Designing a helical minibinder against a TfoX N-terminal domain protein

How can a small helical protein fit a surface that is both greasy and charged? The target is a TfoX N-terminal domain-containing protein from Verrucomicrobiota, possibly just one domain of it. Its strands and loops mix aromatic rings with basic side chains, so a binder must cover the former without stranding the latter. Our minibinder has 79 residues. Every structure and outcome here comes from computation, and no affinity has been measured.

Target sequence: MRELFATRAAVVHPFAWVIEPLENEPTLVVRSMFGGKAVYLHGRFVLYLTAKTEPWCGVLVPTLREHHASLVGDRPELREHSILGKWLYLPESAATFERDAGWLVTRVRARDPRIGIEPRQKARRANQRRPHSRKQG

Starting binder: MSKEEKDKELRQKLKFLMMEAYNELSSYKDFDAEGMEKELEKSPSFESMLKKVKEEAEKSEGEAADMLYELYEKSKKLR

In silico complex, binder last:
Amino acid sequence: MRELFATRAAVVHPFAWVIEPLENEPTLVVRSMFGGKAVYLHGRFVLYLTAKTEPWCGVLVPTLREHHASLVGDRPELREHSILGKWLYLPESAATFERDAGWLVTRVRARDPRIGIEPRQKARRANQRRPHSRKQG
Amino acid sequence: MSKEEKDKELRQKLKFLMMEAYNELSSYKDFDAEGMEKELEKSPSFESMLKKVKEEAEKSEGEAADMLYELYEKSKKLR
């Protein structure tokens, strides 16, 4: 098993399987932060895995409110997080949790601009300079 | 909601703001982002977390300070 499942034989995050398809991505960084797993890919904060009590049991999706409608339209089990608001949340209790988690990872790998927090400088510049949508989906 | 539960929610929100900023903060060679994350995790209250963010901003310079002041202002607005 890879290091993100257990740094020692003692601990495996319950949702570590979600990011297994990213294991061969050279820019993948997984950090244990605040009791969960912060996932960075291509320099962007793209997912947070947390396995506590609701509303902290599932996959949190760093994003902006402007992307909520389109992401929820694609995956209706995504919802605004009841505490964080700006982030979307896929609870483990969702009927299609595994399928939707897989979809999120596919979008993350494809560099979907709706998922992930852009660096502060790039976000400002992208809002000013971006005349056309990006090629990825 | 109890005062203790509200404080816990505020601390959770600030932690997420820190995680949003973490990748950039960790790129600044003069700033110990991992150390700050651990100090925030240990903090017993939202107000102590705010104080630590402000203190780090005050002793930092340049882009790190700018980012930390932004984090501080966003965190204050959580109240």

Each variant is made from the running best, initially this starting binder, and compared with it. Substitutions always refer to the binder.

1. Q: What does E20R+D66S do? A: The variant is predicted to bind more weakly. In binder helix 1, Glu20 forms a salt bridge with target Lys86 and a hydrogen bond with target Trp87. Arg20 gives up both and reaches toward target Glu118, Pro119 and Gln121. Binder Ser66 gains a hydrogen bond to target Arg120, but the pose shifts and binder Glu24 loses its own. Reversing the charge beside a lysine is a plausible cause.

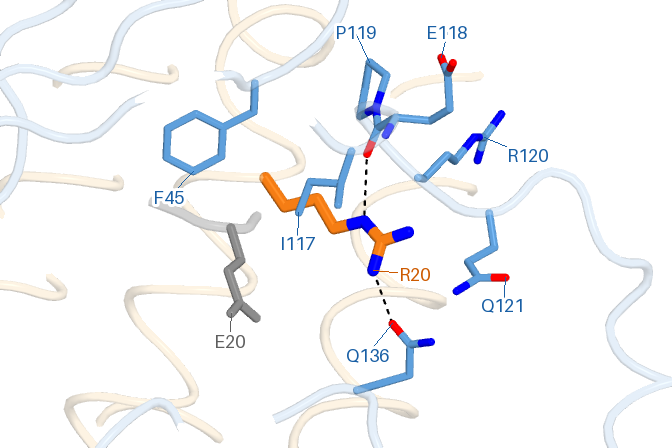
E20R near target Phe45 and Ile117 through Gln121, with the old side chain gray, the new one orange and target residues blue. Here and below, any dashes link polar atoms that lie close in one sampled model; the description keeps to bonds found in a majority of the models.

2. Q: How does E37M+E41I fare? A: It comes out far behind in the prediction. Both glutamates sit in binder helix 2 against target Phe34, with Glu37 also meeting target Met33. Hydrophobic replacements might seem to suit such neighbours, yet no reliable pose emerges, so contacts cannot explain the loss.

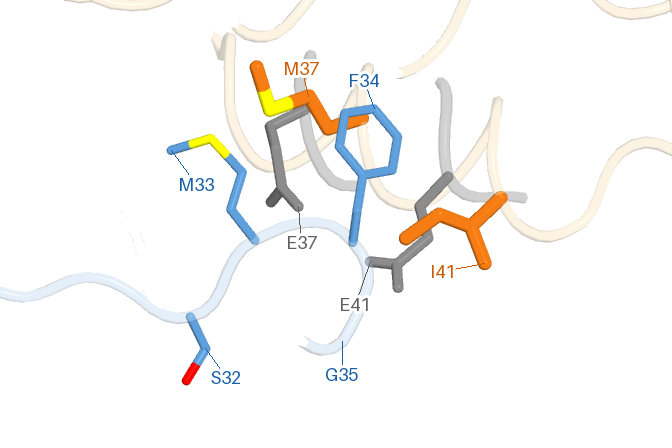
E37M+E41I beside target Ser32, Met33, Phe34 and Gly35.

3. Q: What about F16H+M18F? A: This variant is predicted to bind much more tightly. In binder helix 1, Phe16 touches target Tyr48, Trp56, Leu60, Leu84 and Trp87, whereas the smaller His16 keeps only Leu84 and Trp87. Binder Phe18 takes over from methionine against target Phe34, and binder Met19 now reaches target Trp87. Aromatic pairing at 18 or less crowding at 16 could be responsible. Both substitutions enter the running best.

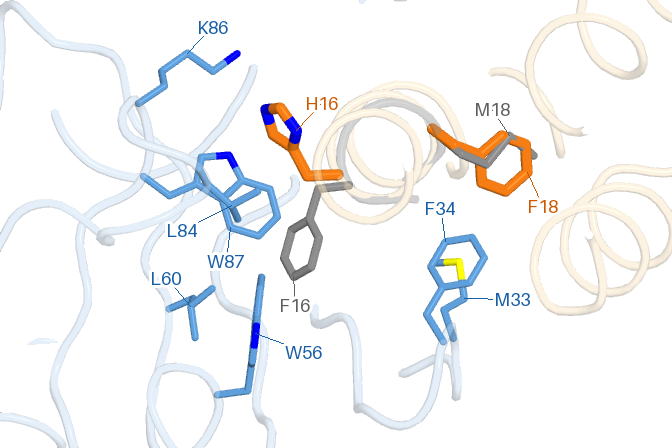
F16H+M18F among target Met33, Phe34, Trp56, Leu84 and Trp87.

4. Q: What follows from E20K+E34T? A: Predicted binding is much weaker. The substitutions remove the salt bridges from binder Glu20 to target Lys86 and from binder Glu34, in helix 2, to target Arg31. The variant cannot be placed with confidence. Lysine facing lysine would repel, though losing Glu34 may matter too.

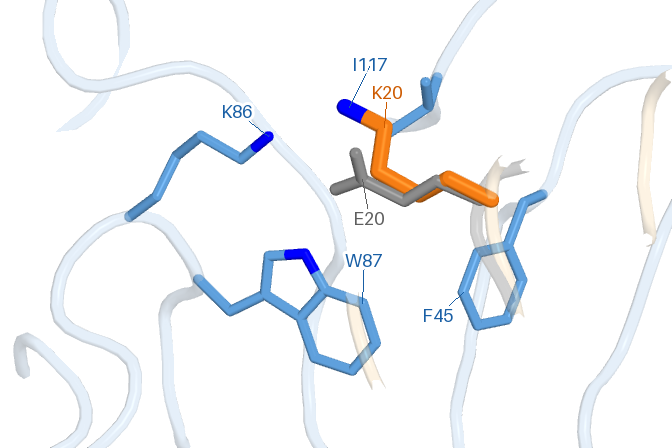
E20K, laid onto the earlier design's pose, near target Phe45, Lys86, Trp87 and Ile117.

5. Q: Where does M19V+Y22F land? A: Far behind, in the prediction. Binder Met19 lies among target Met33, Phe34, Phe45, Tyr48 and Trp87, with a backbone hydrogen bond to target Tyr40. The shorter Val19 loses Trp87 and that bond. Binder Phe22 stays against target Arg31 and Met33 but lacks the hydroxyl that bonded to Arg31. The losses may add up in this setting, without either being decisive alone.

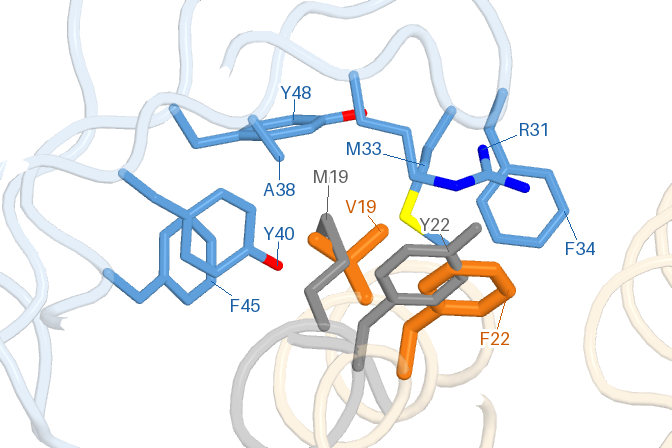
M19V+Y22F with target Arg31, Met33, Phe34, Tyr40, Phe45 and Tyr48.

6. Q: And K15E+E24D? A: The pair comes out ahead in the prediction. In binder helix 1, Glu15 rests against target Phe34 as the lysine did. Binder Asp24 keeps the glutamate's hydrogen bonds to the backbone of target Arg120 and Gln121, with less contact against Gln121. A shorter side chain may hold those bonds with less freedom to lose, and added negative charge may suit this basic site. Both substitutions join the running best.

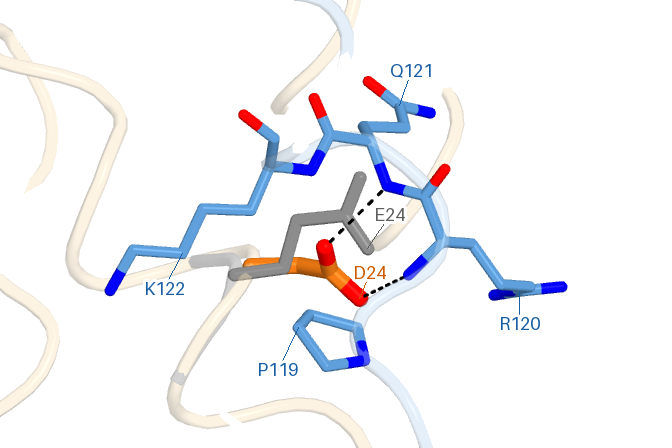
E24D, with the old binder laid onto the new pose, beside target Pro119, Arg120, Gln121 and Lys122.

7. Q: How does D30E+E63Q compare? A: It is predicted to bind much more weakly. Binder loop position 30 has no lasting target contact either way. In binder helix 4, Gln63 only grazes target Arg120, where the glutamate had no steady partner, and the pose moves. The contacts explain little, although losing an acid near a basic stretch could matter.

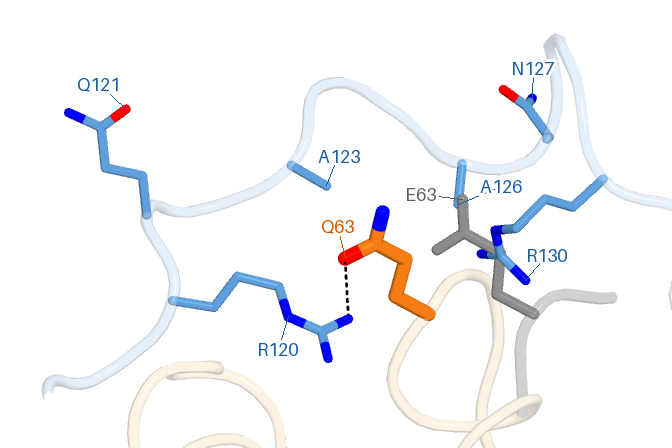
E63Q near target Arg120, Gln121, Ala123, Ala126, Asn127 and Arg130.

8. Q: What happens with E15L+E37Y? A: The prediction puts it far behind. Both binder glutamates border target Phe34, and Glu37 also hydrogen bonds to its backbone. With leucine and tyrosine, the model finds no dependable arrangement. Perhaps this rim needs polar side chains despite the ring at its centre.

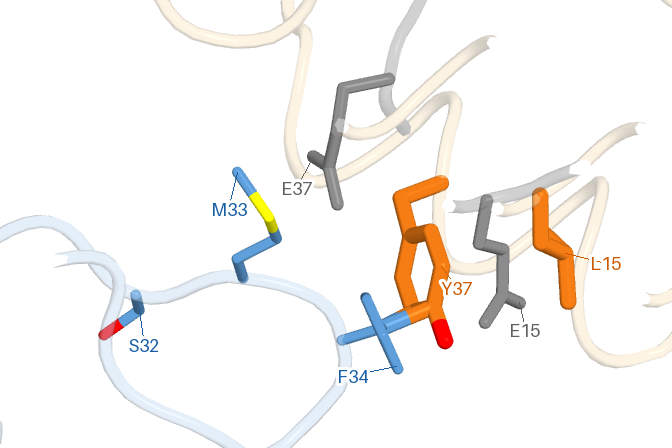
E37Y+E15L beside target Ser32, Met33 and Phe34.

9. Q: What is the effect of A21Y+Y22F? A: Predicted binding is about unchanged. Binder Tyr21 reaches target Arg120, which alanine did not, and binder Phe22 keeps the tyrosine's contacts with target Arg31, Met33 and Tyr40. Binder Glu20 gains a salt bridge to Arg120, while it and binder Met19 lose packing against target Trp87. Gains and losses may cancel, and the running best stays.

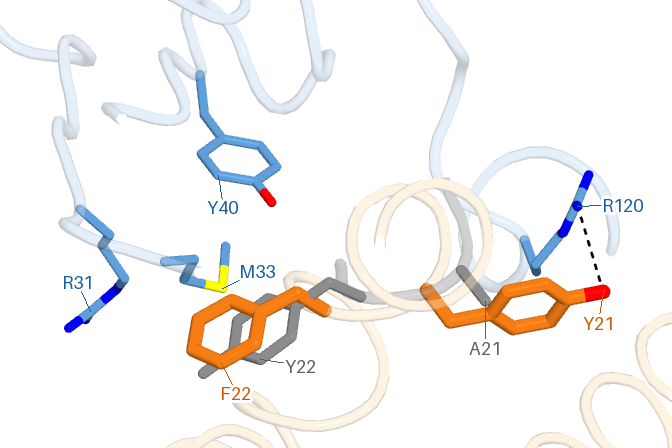
Y22F+A21Y with target Arg31, Met33, Tyr40 and Arg120.

10. Q: How about K13S+M19V? A: The variant comes out roughly level in the prediction. In binder helix 1, Ser13 only brushes target Ile83, where the lysine rested. Binder Val19 keeps the methionine's hydrophobic neighbours but not the backbone bond to target Tyr40. The pose shifts, and binder His16 leaves target Leu84 for Tyr48 and a hydrogen bond to Thr50, which may compensate.

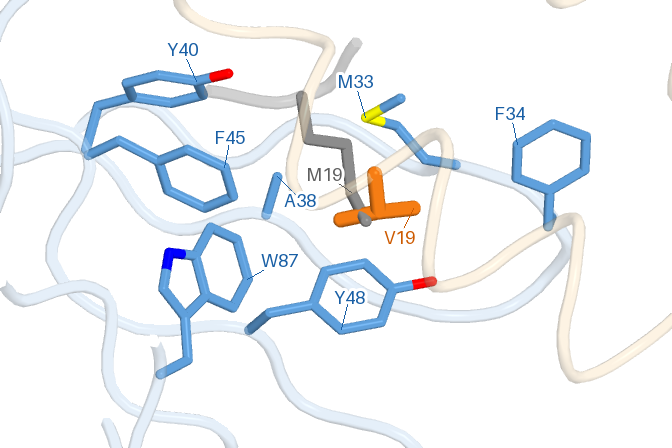
M19V among target Met33, Phe34, Ala38, Tyr40, Phe45, Tyr48 and Trp87.

11. Q: What does M19V+S27Q give? A: Little change in predicted binding. Binder Val19 loses target Trp87 and the Tyr40 bond, while binder Gln27, further along helix 1, makes a new contact with target Pro119. In the shifted pose, binder Glu15 forms a salt bridge with target Lys52. Valine thus seems tolerable when the helix finds other contacts.

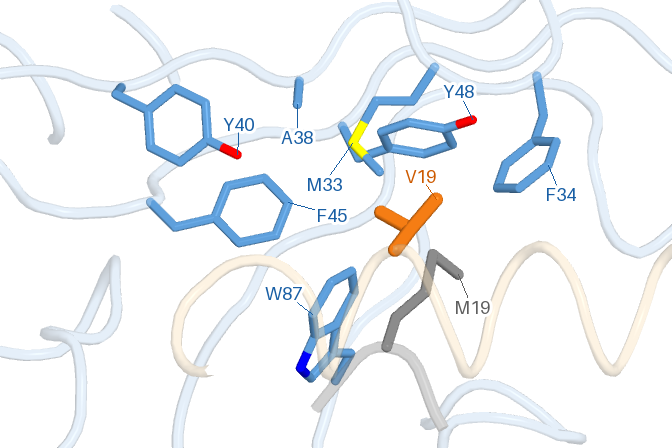
M19V with target Met33, Phe34, Tyr40, Phe45, Tyr48 and Trp87.

12. Q: Where does Q12E+Y22F stand? A: The prediction is essentially a tie. In binder helix 1, Glu12 stays against target Trp56, like the glutamine, and adds a hydrogen bond without evident benefit. Binder Phe22 retains target Arg31, Met33 and Tyr40, suggesting that the hydroxyl is dispensable in this running best.

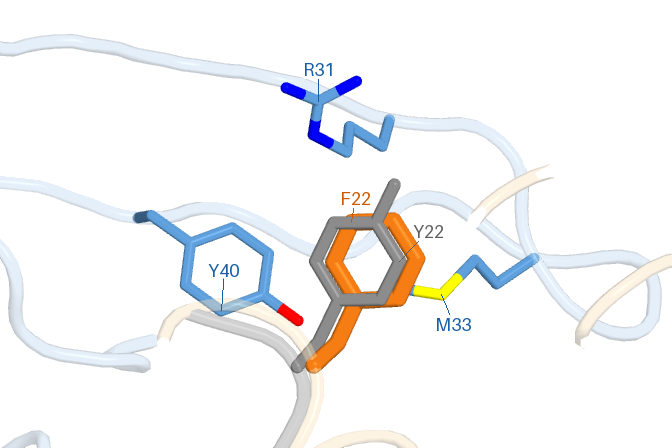
Y22F against target Arg31, Met33 and Tyr40.

13. Q: What comes of E15Y+D24E? A: It is predicted to bind far more weakly. Binder Tyr15 still meets target Phe34, but binder Glu24 only skims target Arg120, losing the aspartate's backbone bonds. Binder Asn23 also loses its bond to target Gly43. Glutamate at 24 made those Arg120 and Gln121 bonds earlier, so length alone is an unlikely explanation, and the tyrosine may contribute.

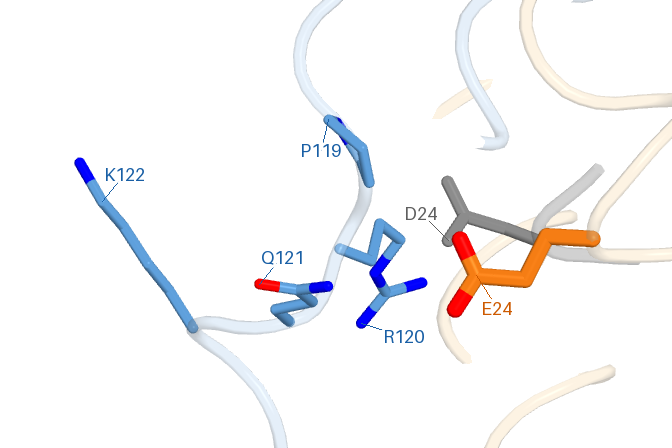
D24E beside target Pro119, Arg120, Gln121 and Lys122.

14. Q: How does E15W+E63L do? A: It falls far behind in the prediction. Binder Trp15 keeps contact with target Phe34, and binder Leu63 newly touches target Ala126, but the pose shifts and binder Glu20 leaves target Phe45. Both positions have now fared badly whenever their acid is removed. Charge may matter, though neither substitution is tested alone.

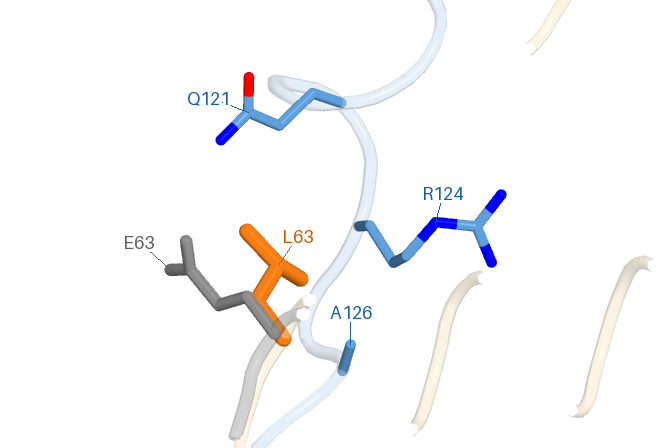
E63L, with the old binder laid onto the new pose, near target Gln121, Arg124 and Ala126.

15. Q: And E41F+E70G? A: Modelled binding is much weaker. Binder Phe41 touches target Phe34, as the glutamate did, while Gly70 removes binder helix 4's salt bridge to target Arg120. The hydrogen bonds from binder Met19 and Asn23 to target Tyr40 and Gly43 also disappear. The lost bridge may be costly, and glycine can also loosen a helix.

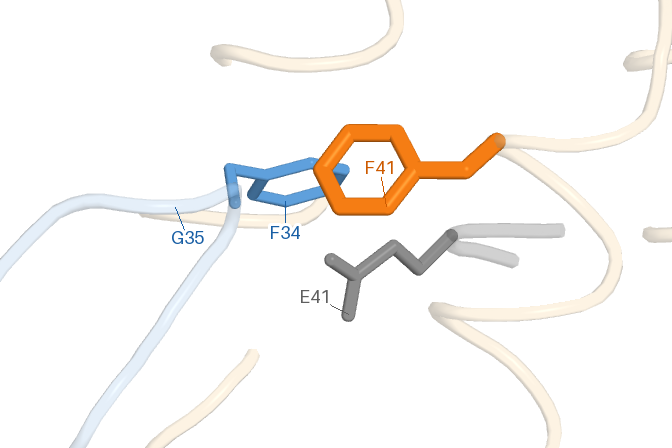
E41F beside target Phe34 and Gly35.

16. Q: What about E20I+E41Y? A: The variant comes out far behind in the prediction. Isoleucine cannot reproduce binder Glu20's bonds to target Lys86 and Trp87, and tyrosine replaces the binder's acid beside target Phe34. No trustworthy pose results. Together with the arginine and lysine variants, this suggests that position 20 needs its carboxylate, although each carried a second substitution.

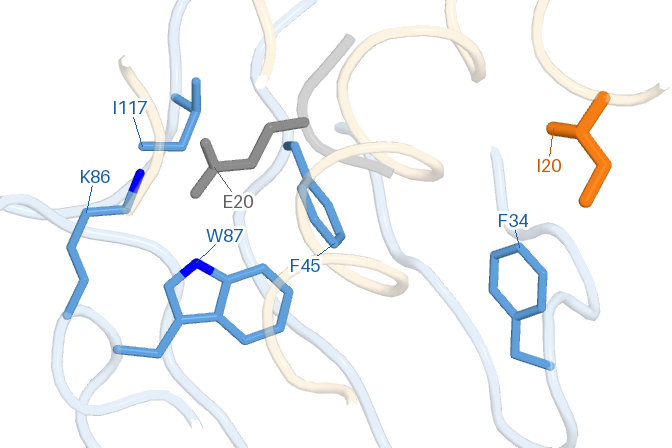
E20I, laid onto the earlier design's pose, near target Phe34, Phe45, Lys86, Trp87 and Ile117.

17. Q: What does E15R+E37F do? A: It is predicted to bind much more weakly. Binder Arg15 moves from target Phe34 to Ile83. Binder Phe37 touches target Phe34 and Trp56 but loses the glutamate's Met33 contact and backbone bond. The pose shifts, pulling binder Glu9 and Lys13 off Ile83. The two acids may help keep the helices in register.

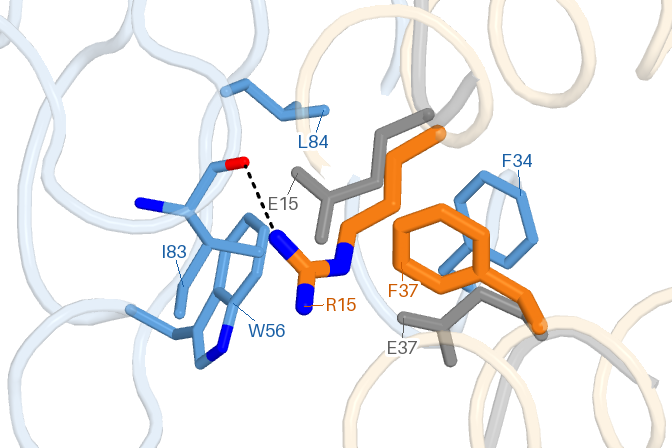
E37F+E15R, with the old binder laid onto the new pose, near target Phe34, Trp56, Ile83 and Leu84.

18. Q: How does Y22F+D30E fare? A: The prediction barely moves. Binder Phe22 again preserves the ring's contacts, and binder Glu30 still has no steady partner on the target. Since D30E is tolerated here, E63Q becomes the likelier cause of the loss in variant 7.

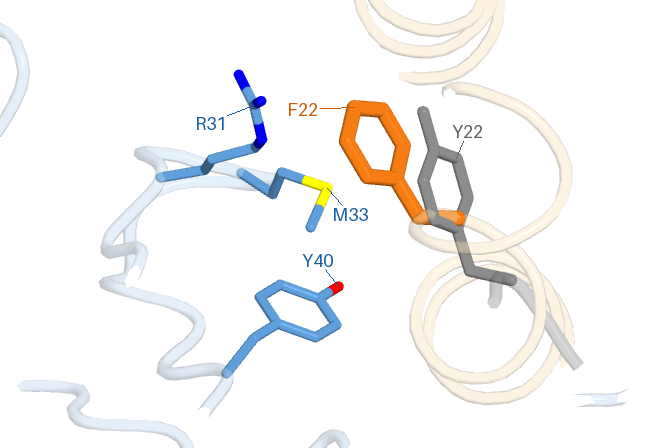
Y22F beside target Arg31, Met33 and Tyr40.

19. Q: What follows from Y22Q+N23Y? A: This pair comes out behind in the prediction. Binder Gln22 keeps target Met33 and hydrogen bonds to target Tyr40, but loses target Arg31. Binder Tyr23 lies against Tyr40 and Gly43 without the asparagine's bond to the Gly43 backbone. Losing either the ring at 22 or that bond could account for the result.

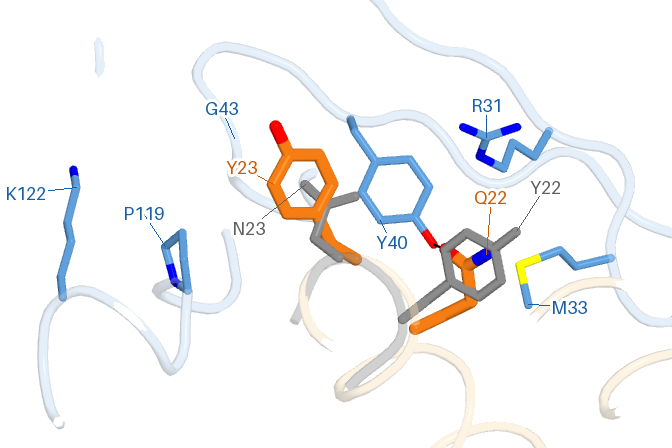
Y22Q+N23Y among target Arg31, Met33, Tyr40, Gly43, Pro119 and Lys122.

The overall best is variant 6, carrying K15E+F16H+M18F+E24D. It is predicted to bind much more tightly than the start, with a confidently modelled interface.

Final binder: MSKEEKDKELRQKLEHLFMEAYNDLSSYKDFDAEGMEKELEKSPSFESMLKKVKEEAEKSEGEAADMLYELYEKSKKLR

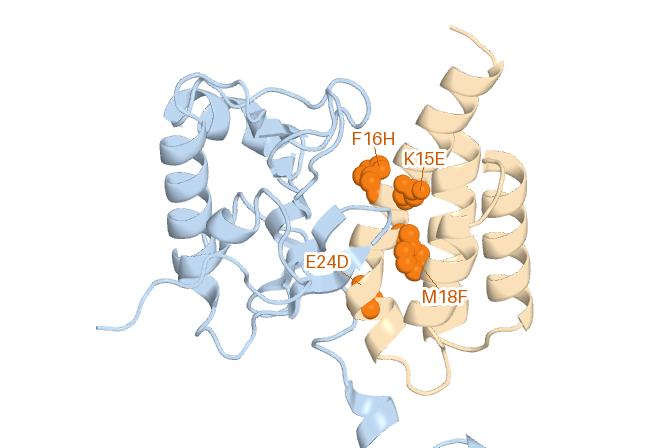
The whole final complex, with the target pale blue, the binder pale orange and side chains that differ from the start as orange spheres.

So what does this target want? The predictions favor a helix 1 with a hydrophobic centre: Met19 among the target's aromatic rings, Phe18 against target Phe34, and an aromatic ring at 22 against target Arg31, Met33 and Tyr40. His16 sits beside target Leu84 and Trp87, though its benefit cannot be separated from that of Phe18. Valine at 19 is sometimes tolerated but never comes out ahead.

Around that centre, they favor polar side chains, especially acids. Binder Glu20 pairs with target Lys86 and Trp87, binder Asn23 and Asp24 hold the target's loop backbones, and binder Glu70 pairs with target Arg120. Binder Glu15, Glu37 and Glu41 border target Phe34, and Glu63 seems worth keeping despite having no steady contact. Because substitutions came in pairs, these preferences remain inferences. The predictions disfavor a positive charge at 20 and, most consistently, trading these acids for hydrophobic or aromatic side chains, even beside an inviting ring on the target.